Scientist: The target is a CpXC domain-containing protein from Mesorhizobium, possibly just one domain: MPWTLMHAHDAGQVARIRCGHCNIKRFYKPKELREVIGNVSIEDVRAKVRCEKCGRKESMNAELFHPVGQEAVTIRFRRLVEIRWEKRVIWKDE

The starting binder is a nanobody, numbered sequentially: DVQLVESGGGLVQPGGSLRLSCAASESISDKYYMAWYRQGPGEQRELVAVIFNKGKTEYADSVKGRFTISRDNAKNMVYLLMSNLRPEDTAVYYCNRGSTAPWGQGTQVTVSS

Here is the predicted structure of the unmutated complex.
Amino acid sequence: MPWTLMHAHDAGQVARIRCGHCNIKRFYKPKELREVIGNVSIEDVRAKVRCEKCGRKESMNAELFHPVGQEAVTIRFRRLVEIRWEKRVIWKDE
Amino acid sequence: DVQLVESGGGLVQPGGSLRLSCAASESISDKYYMAWYRQGPGEQRELVAVIFNKGKTEYADSVKGRFTISRDNAKNMVYLLMSNLRPEDTAVYYCNRGSTAPWGQGTQVTVSS
């Protein structure tokens, strides 16, 4: 079976998403990523993200890990605040 | 490094049962998870069962209802009870913990009439 974001949550893992081009990295709680993308693998998450600075997707890396040492103390999570939906009305001639 | 030693494999008939054991060289009670994997001939190793440090379990769909993962933290043991075995369960079975521990030798399970 694939290792999903829910397994990562239950295992106490953290997600790191990084643009190799811009060297920008963000830390996420797997449970919050699941709310946005669904209960998928980290490989699926990687395929669906783009760098917020350069817009490229080919340099994106995503991984799950257990933070240790200094990293465990210094991590700041990018937190999910709100998922907003908007009504879209679509008309079609018959 | 923690060492993991699998045992309990063997030759069984379809519909039979086996209990696999995994002995760990140090405590497993504080690890993130313990898991069983299997690898058939020419196949990639696949995750079949996991037990998390809080006791929640998860199973691959192909083994749900037939396999049960459990652990005994006092003995540093992880078990896989396999029931109603099928020929497609034939594989080398490995245990692993929720870290970068090396893979053990595994234990062969062969389901054949």
């Amino acid at each position: 079976m694939p290792w999903t974001l829910m397994h990562a949550h239950d295992a106490g893992q953290v997600a790191r998403i990084r643009c190799g081009h811009c060297n920008i990295k963000r830390f996420y709680k797997p449970k919050e990523l699941r709310e946005v993308i669904g209960n998928v693998s980290i490989e699926d998450v990687r395929a669906k993200v783009r760098c917020e600075k350069c817009g490229r997707k080919e340099s994106m890396n995503a991984e799950l890990f257990h933070p240790v040492g200094q990293e465990a103390v210094t991590i700041r999570f990018r937190r999910l605040v709100e998922i907003r939906w908007e009504k879209r009305v679509i008309w079609k001639d018959e | 490094d923690v060492q993991l030693v699998e045992s309990g494999g063997g030759l069984v008939q379809p519909g039979g049962s086996l209990r696999l054991s995994c002995a760990a060289s140090e405590s497993i009670s504080d690890k993130y998870y313990m898991a069983w994997y299997r690898q058939g001939p020419g196949e990639q190793r696949e995750l079949v069962a996991v037990i998390f440090n809080k006791g929640k379990t998860e199973y691959a769909d192909s083994v749900k209802g037939r396999f049960t993962i459990s652990r005994d933290n006092a003995k540093n043991m992880v078990y896989l009870l396999m029931s109603n075995l099928r020929p497609e369960d034939t594989a080398v079975y490995y245990c692993n913990r929720g870290s970068t521990a090396p893979w053990g030798q595994g234990t062969q399970v062969t389901v054949s009439s």

Where does it sit?

Colleague: The site comprises the target's helical H7, D10 and A11, strand residues L64 and F65, and loop residues M1, P2, W3, Q13 and H66. Every structure and outcome here is computed, and none is measured. Mutations are always in the nanobody, and the starting sequence is the current lead.

Scientist: In CDR1, Y33 lies against target W3 and A11, while N53 in CDR2 has no steady contact. Does Y33H+N53P bind more or less avidly?

Colleague: Much less avidly, by prediction, with no reliable pose. Histidine offers less packing surface and proline may distort CDR2; either could be responsible.

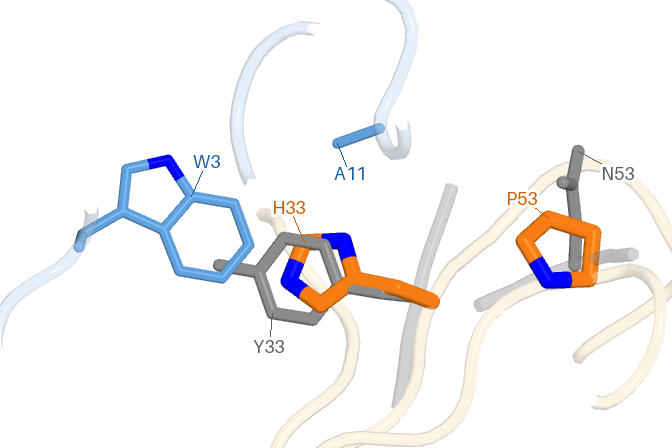
Y33H+N53P overlaid on the lead's pose near target W3 and A11, with old side chains gray, new ones orange and target residues blue. Here and below, any dashes link polar atoms that lie close in one sampled model; the discussion ignores those that don't recur across predictions.

Scientist: K56 in CDR2 forms a salt bridge with target D10. If I introduce K56R, does binding go down?

Colleague: Yes, predicted binding drops, and the pose becomes uncertain. The charge is preserved, so perhaps arginine's broader tip fits poorly.

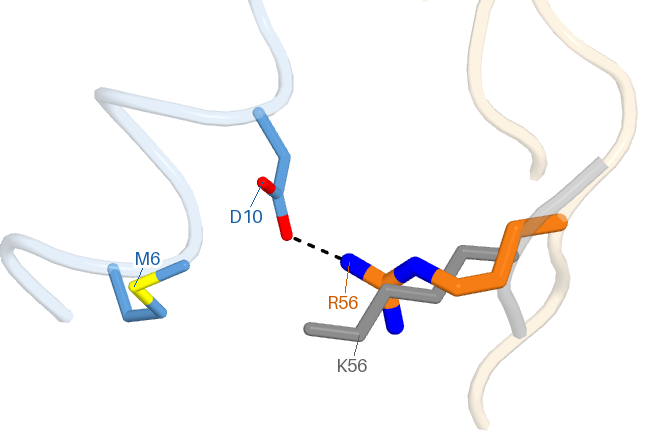
K56R beside target M6 and D10.

Scientist: Y32 in CDR1 touches target H66, and F52 in CDR2 covers target W3, H7, D10 and A11. How would Y32F+F52P change engagement?

Colleague: It weakens modelled engagement, leaving no dependable pose. Losing the hydroxyl or constraining the backbone with proline could matter.

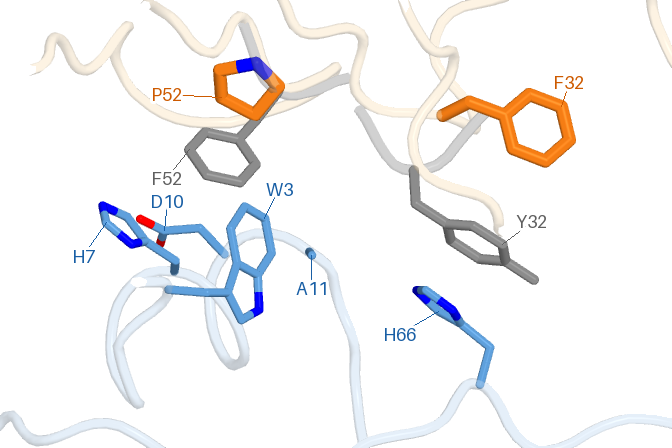
Y32F+F52P overlaid on the lead's pose near target W3, H7, D10, A11 and H66.

Scientist: V50 in CDR2 rests on target W3, and G98 in CDR3 has no steady partner. How does binding shift with V50A+G98N?

Colleague: Sharply downward in the prediction, with no convincing placement. Alanine may cover W3 too thinly, or asparagine may restrict CDR3.

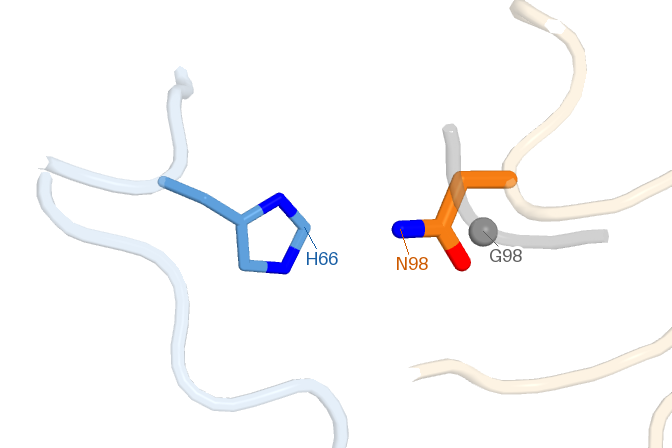
The pair's G98N overlaid on the lead's pose near target H66.

Scientist: G98E alone puts a charge at that same unengaged position. Should I worry about binding?

Colleague: Yes, it is predicted to worsen, and the pose is unresolved. No lost contact explains this, though the loop may need glycine's flexibility.

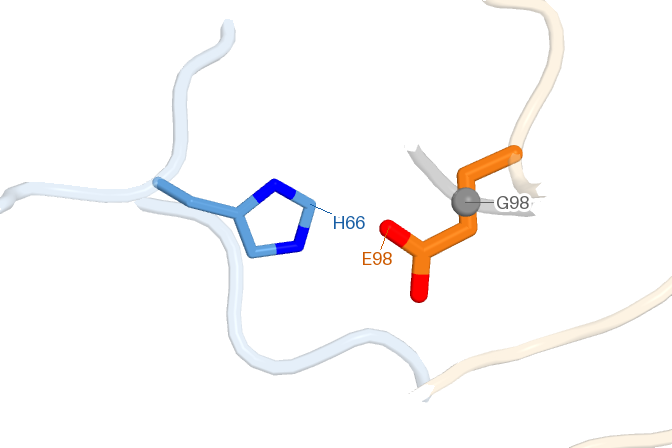
G98E overlaid on the lead's pose near target H66.

Scientist: Y32W+F52D replaces the ring on target H66 and the ring over target W3, H7, D10 and A11. More avid or less?

Colleague: More avid, by prediction, so this becomes the current lead. Neither new residue holds a steady contact, but the pose shifts. Y33 reaches target D10, while E58 in CDR2 touches target M1 and hydrogen-bonds to target H7. The K56 salt bridge disappears, as does a backbone hydrogen bond between framework L47 and target M1. The gain may come from this reseating, and neither mutation can be credited alone.

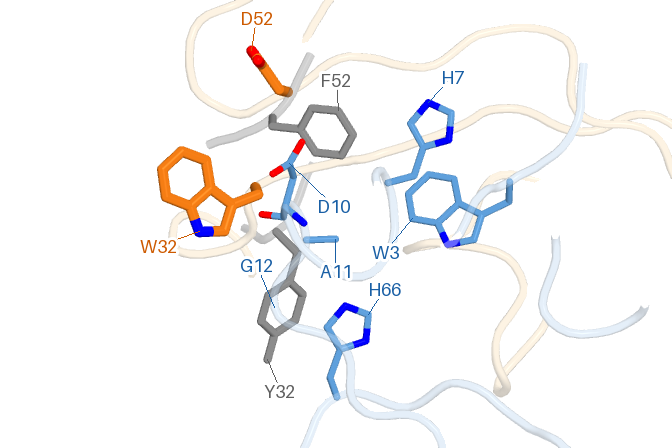
Y32W+F52D near target W3, H7, D10, A11, G12 and H66.

Scientist: In this lead, R97 in CDR3 leans on target H66. Does binding go down with R97Y?

Colleague: Yes, it falls steeply in the model, with no trustworthy pose. A rigid ring may be a poor substitute for arginine's long, flexible side chain.

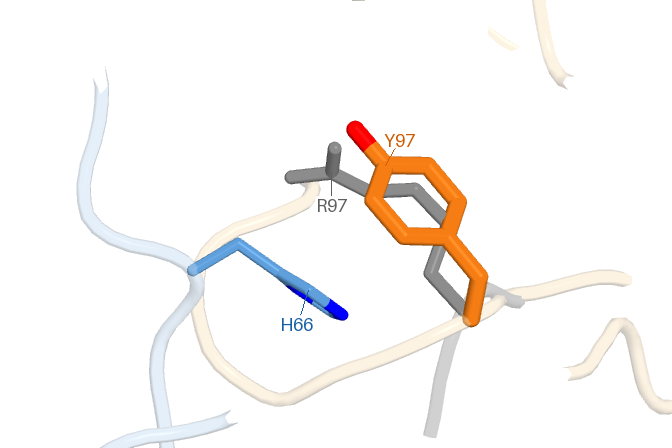
R97Y overlaid on the lead's pose near target H66.

Scientist: W32 has no steady target contact. How would reverting it, W32Y, change engagement?

Colleague: Predicted engagement weakens greatly, and the pose is no longer clear. So tryptophan matters alongside D52, although direct contacts don't explain why. It might support the shape of the loops.

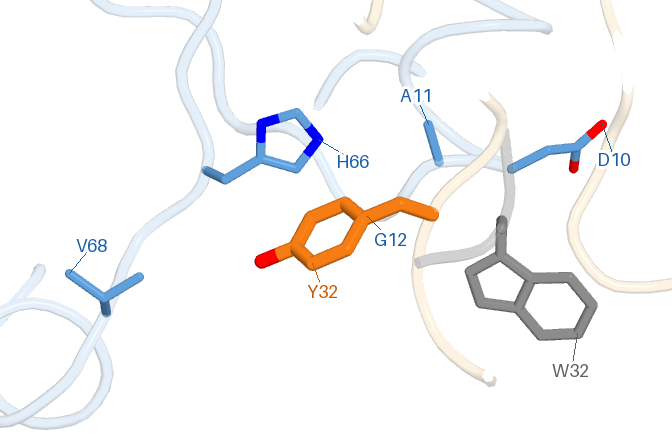
W32Y overlaid on the lead's pose near target D10, A11, G12, H66 and V68.

Scientist: R97E reverses the charge resting against target H66. Does binding shift?

Colleague: Far downward, as computed, without a settled pose. Charge could contribute, but neutral tyrosine also fares badly, so repulsion isn't the whole explanation.

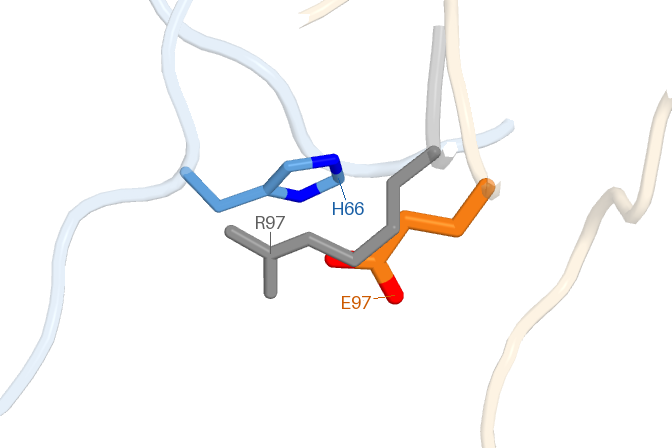
R97E beside target H66.

Scientist: R97T swaps that H66 partner for something small and neutral. Should I fear for binding?

Colleague: Yes, expect a large loss, again without a credible pose. Aromatic, acidic and small replacements all fall short, suggesting arginine's combination of reach and positive charge matters.

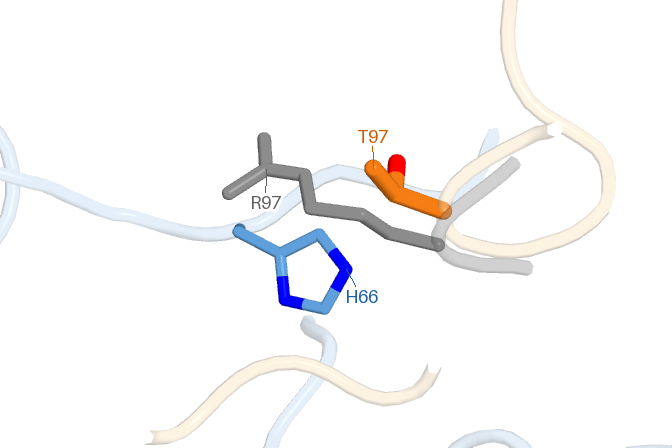
R97T beside target H66.

Scientist: G98 now makes backbone hydrogen bonds with target W3 and Q13, and T100 in CDR3 hydrogen-bonds to the backbone of target L64. Is G98N+T100L more or less avid?

Colleague: Far less avid in the prediction, which finds no firm pose. Leucine lacks threonine's hydroxyl, and asparagine may crowd the close backbone approach, but their effects can't be separated.

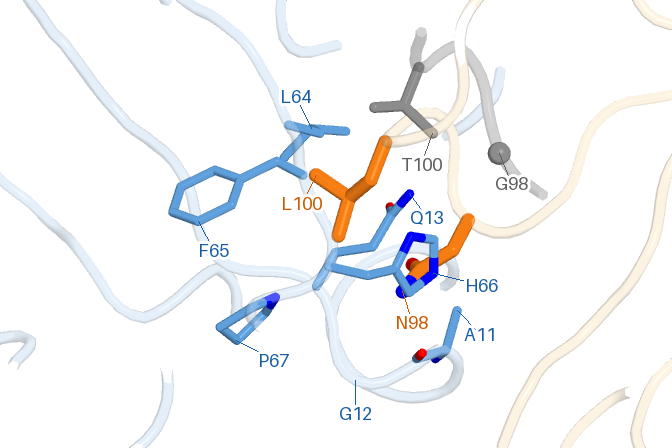
G98N+T100L overlaid on the lead's pose near target Q13, L64, F65 and H66.

Scientist: V50 still rests on target W3. If I introduce V50I, does binding go down?

Colleague: No, predicted binding goes up, and I50 joins W32 and D52 in the current lead. Isoleucine touches target M1 and H7 as well as W3, while E58 loses its M1 contact. The extra carbon probably fills space among those side chains while preserving valine's branching near the backbone.

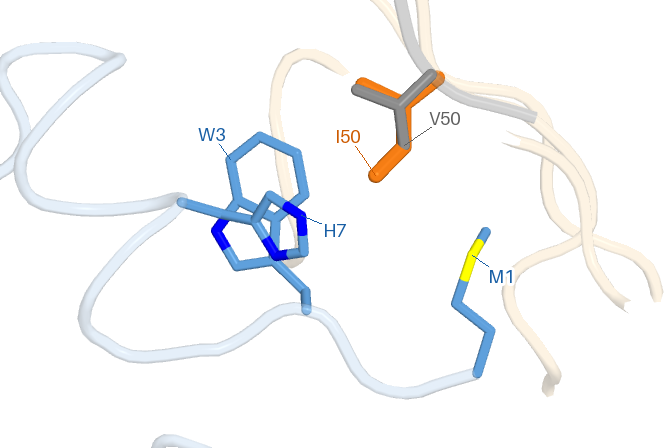
V50I among target M1, W3 and H7.

Scientist: With I50 spanning target M1, W3 and H7, and N53 still unengaged, how would I50V+N53A change engagement?

Colleague: It weakens modelled engagement substantially. The pose shifts, valine reaches only W3, and A53 finds no steady partner. Reduced packing probably contributes, though N53A may add to the loss.

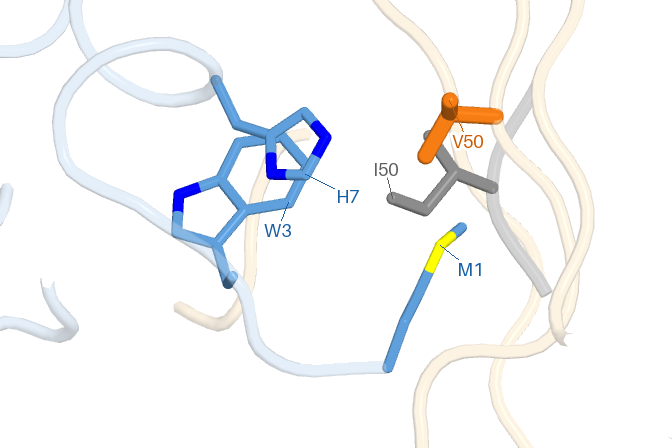
The pair's I50V among target M1, W3 and H7.

Scientist: G98S adds a small side chain where the backbone bonds to target W3 and Q13. Which way does binding shift?

Colleague: Strongly downward, by prediction, with no secure pose. If even serine is unwelcome, the position probably needs glycine's compactness or its unusual backbone angles.

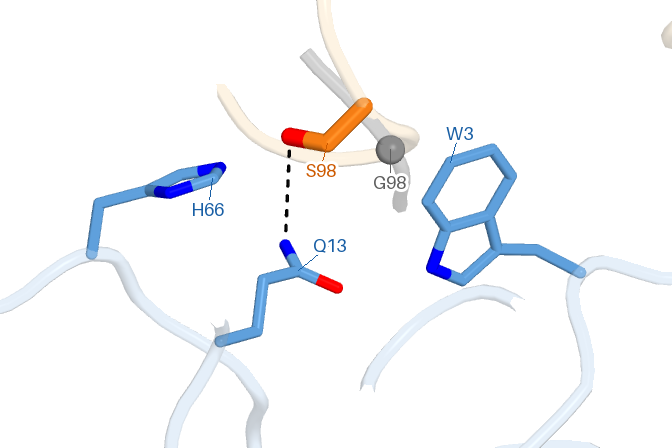
G98S near target W3, Q13 and H66.

Scientist: I50T+Y59F alters the contact with target M1, W3 and H7, plus a CDR2 tyrosine that only grazes M1. Might that wreck binding?

Colleague: Yes, it is predicted to be much worse. T50 retains only W3, and F59 still just brushes M1. L47 regains its backbone bond to M1 and E58 touches M1 again, evidently without compensating. Smaller, polar threonine is the likelier cause, though it isn't isolated.

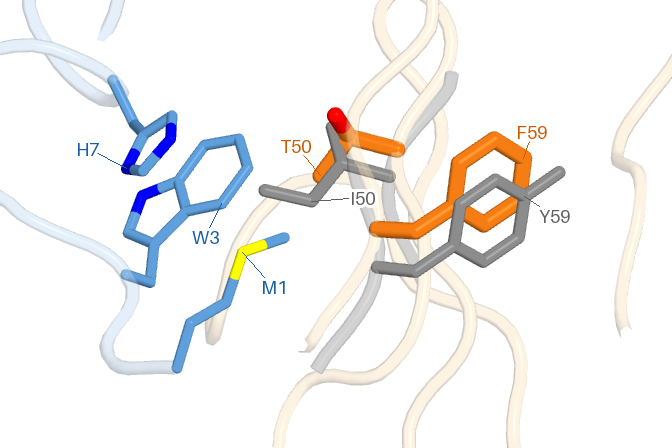
I50T+Y59F near target M1, W3 and H7.

Scientist: I50L keeps the same size against target M1, W3 and H7. More or less avid?

Colleague: Much less avid, according to the model. Leucine keeps W3 and H7 but misses M1, even as those L47 and E58 contacts with M1 return. Shape seems to count as well as hydrophobicity, since leucine branches farther from the backbone.

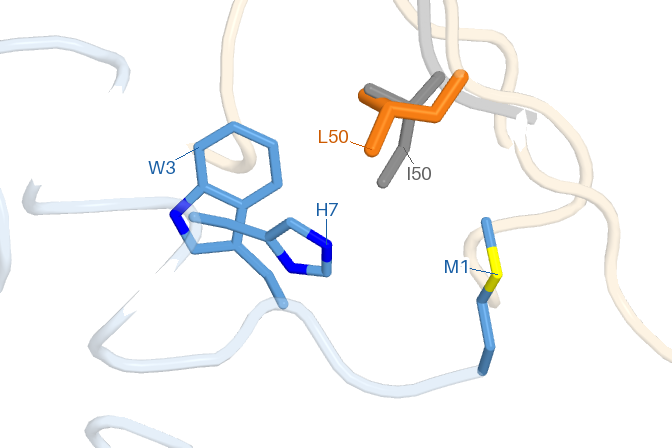
I50L among target M1, W3 and H7.

Scientist: Y33 lies against target W3, D10 and A11, and T100 bonds to target L64's backbone. Does binding drop with Y33H+T100S?

Colleague: Yes, heavily in the prediction, and the nanobody adopts a different pose. H33 keeps W3 and hydrogen-bonds to target Q13. S100 touches target R46 and A62, hydrogen-bonding to the latter's backbone. These new bonds apparently don't make up for the former arrangement, and either mutation could drive the move.

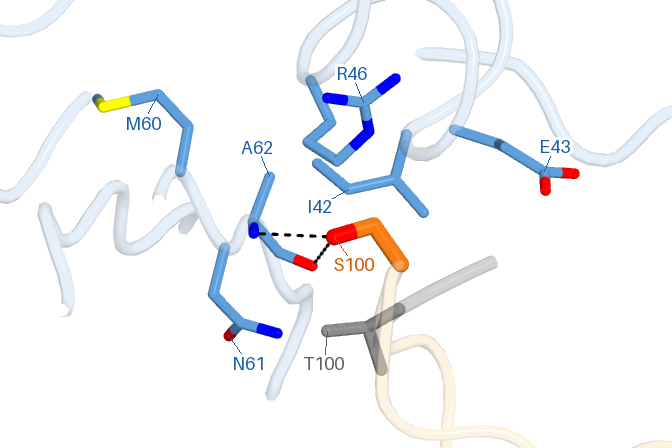
The pair's T100S near target R46, M60, N61 and A62, with the old binder overlaid on the new pose.

Scientist: E58 hydrogen-bonds to target H7, and G98's backbone to target W3 and Q13. What would E58D+G98P do to engagement?

Colleague: It weakens computed engagement severely, leaving the placement unclear. Aspartate may be too short to reach H7, while proline stiffens the loop and has no backbone NH to donate.

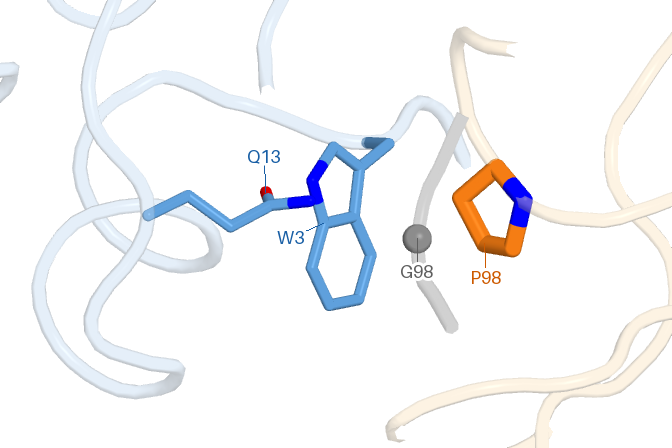
The pair's G98P near target W3 and Q13.

Scientist: Y33W+G98D enlarges the ring on target W3, D10 and A11 and charges the position bonded to target W3 and Q13. How does binding shift?

Colleague: Far downward, as predicted, with no reliable pose. Losing glycine could suffice, given G98S, so this says little about tryptophan at 33.

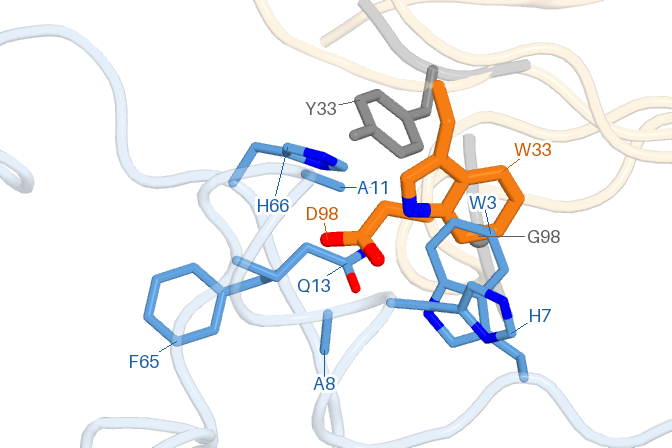
Y33W+G98D overlaid on the lead's pose near target W3, H7, A11, Q13 and H66.

Scientist: Which design is best overall?

Colleague: Y32W+V50I+F52D, predicted to bind far better than the start, with moderate confidence in its interface. Its sequence is: DVQLVESGGGLVQPGGSLRLSCAASESISDKWYMAWYRQGPGEQRELVAIIDNKGKTEYADSVKGRFTISRDNAKNMVYLLMSNLRPEDTAVYYCNRGSTAPWGQGTQVTVSS

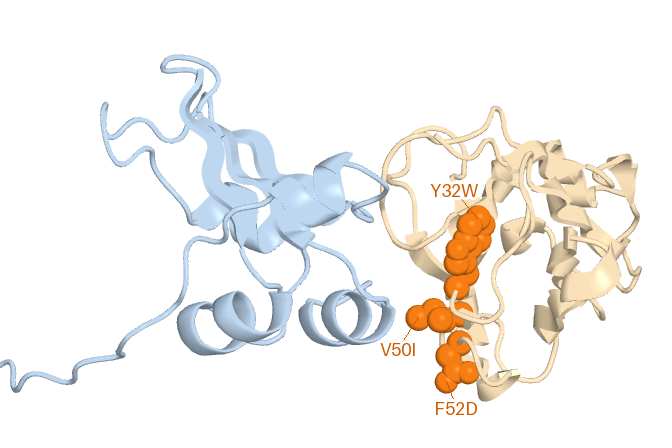
The final complex, with the target pale blue, the binder pale orange and side chains that differ from the start as orange spheres.

Scientist: So what does this target want from a binder?

Colleague: The predictions favor hydrophobic packing around target W3, which the nanobody's Y33, L47, I50 and S99 all touch. Isoleucine suits position 50 best among those tried, spanning target M1, W3 and H7. Around that core they favor arginine at 97 against target H66, and glycine at 98 for backbone bonds to target W3 and Q13. W32 is preferred alongside D52, although neither makes steady contact.

The modelled interface also uses Y33's ring against target D10 and A11, E58's hydrogen bond to target H7 and T100's to target L64. Those residues change only in paired mutants, so their individual importance is less certain.

The predictions argue against adding a side chain at 98, replacing R97, restoring tyrosine at 32, or using a smaller or differently branched residue at 50. They also caution against judging a mutant by one bond, since the best design gives up the starting salt bridge to target D10.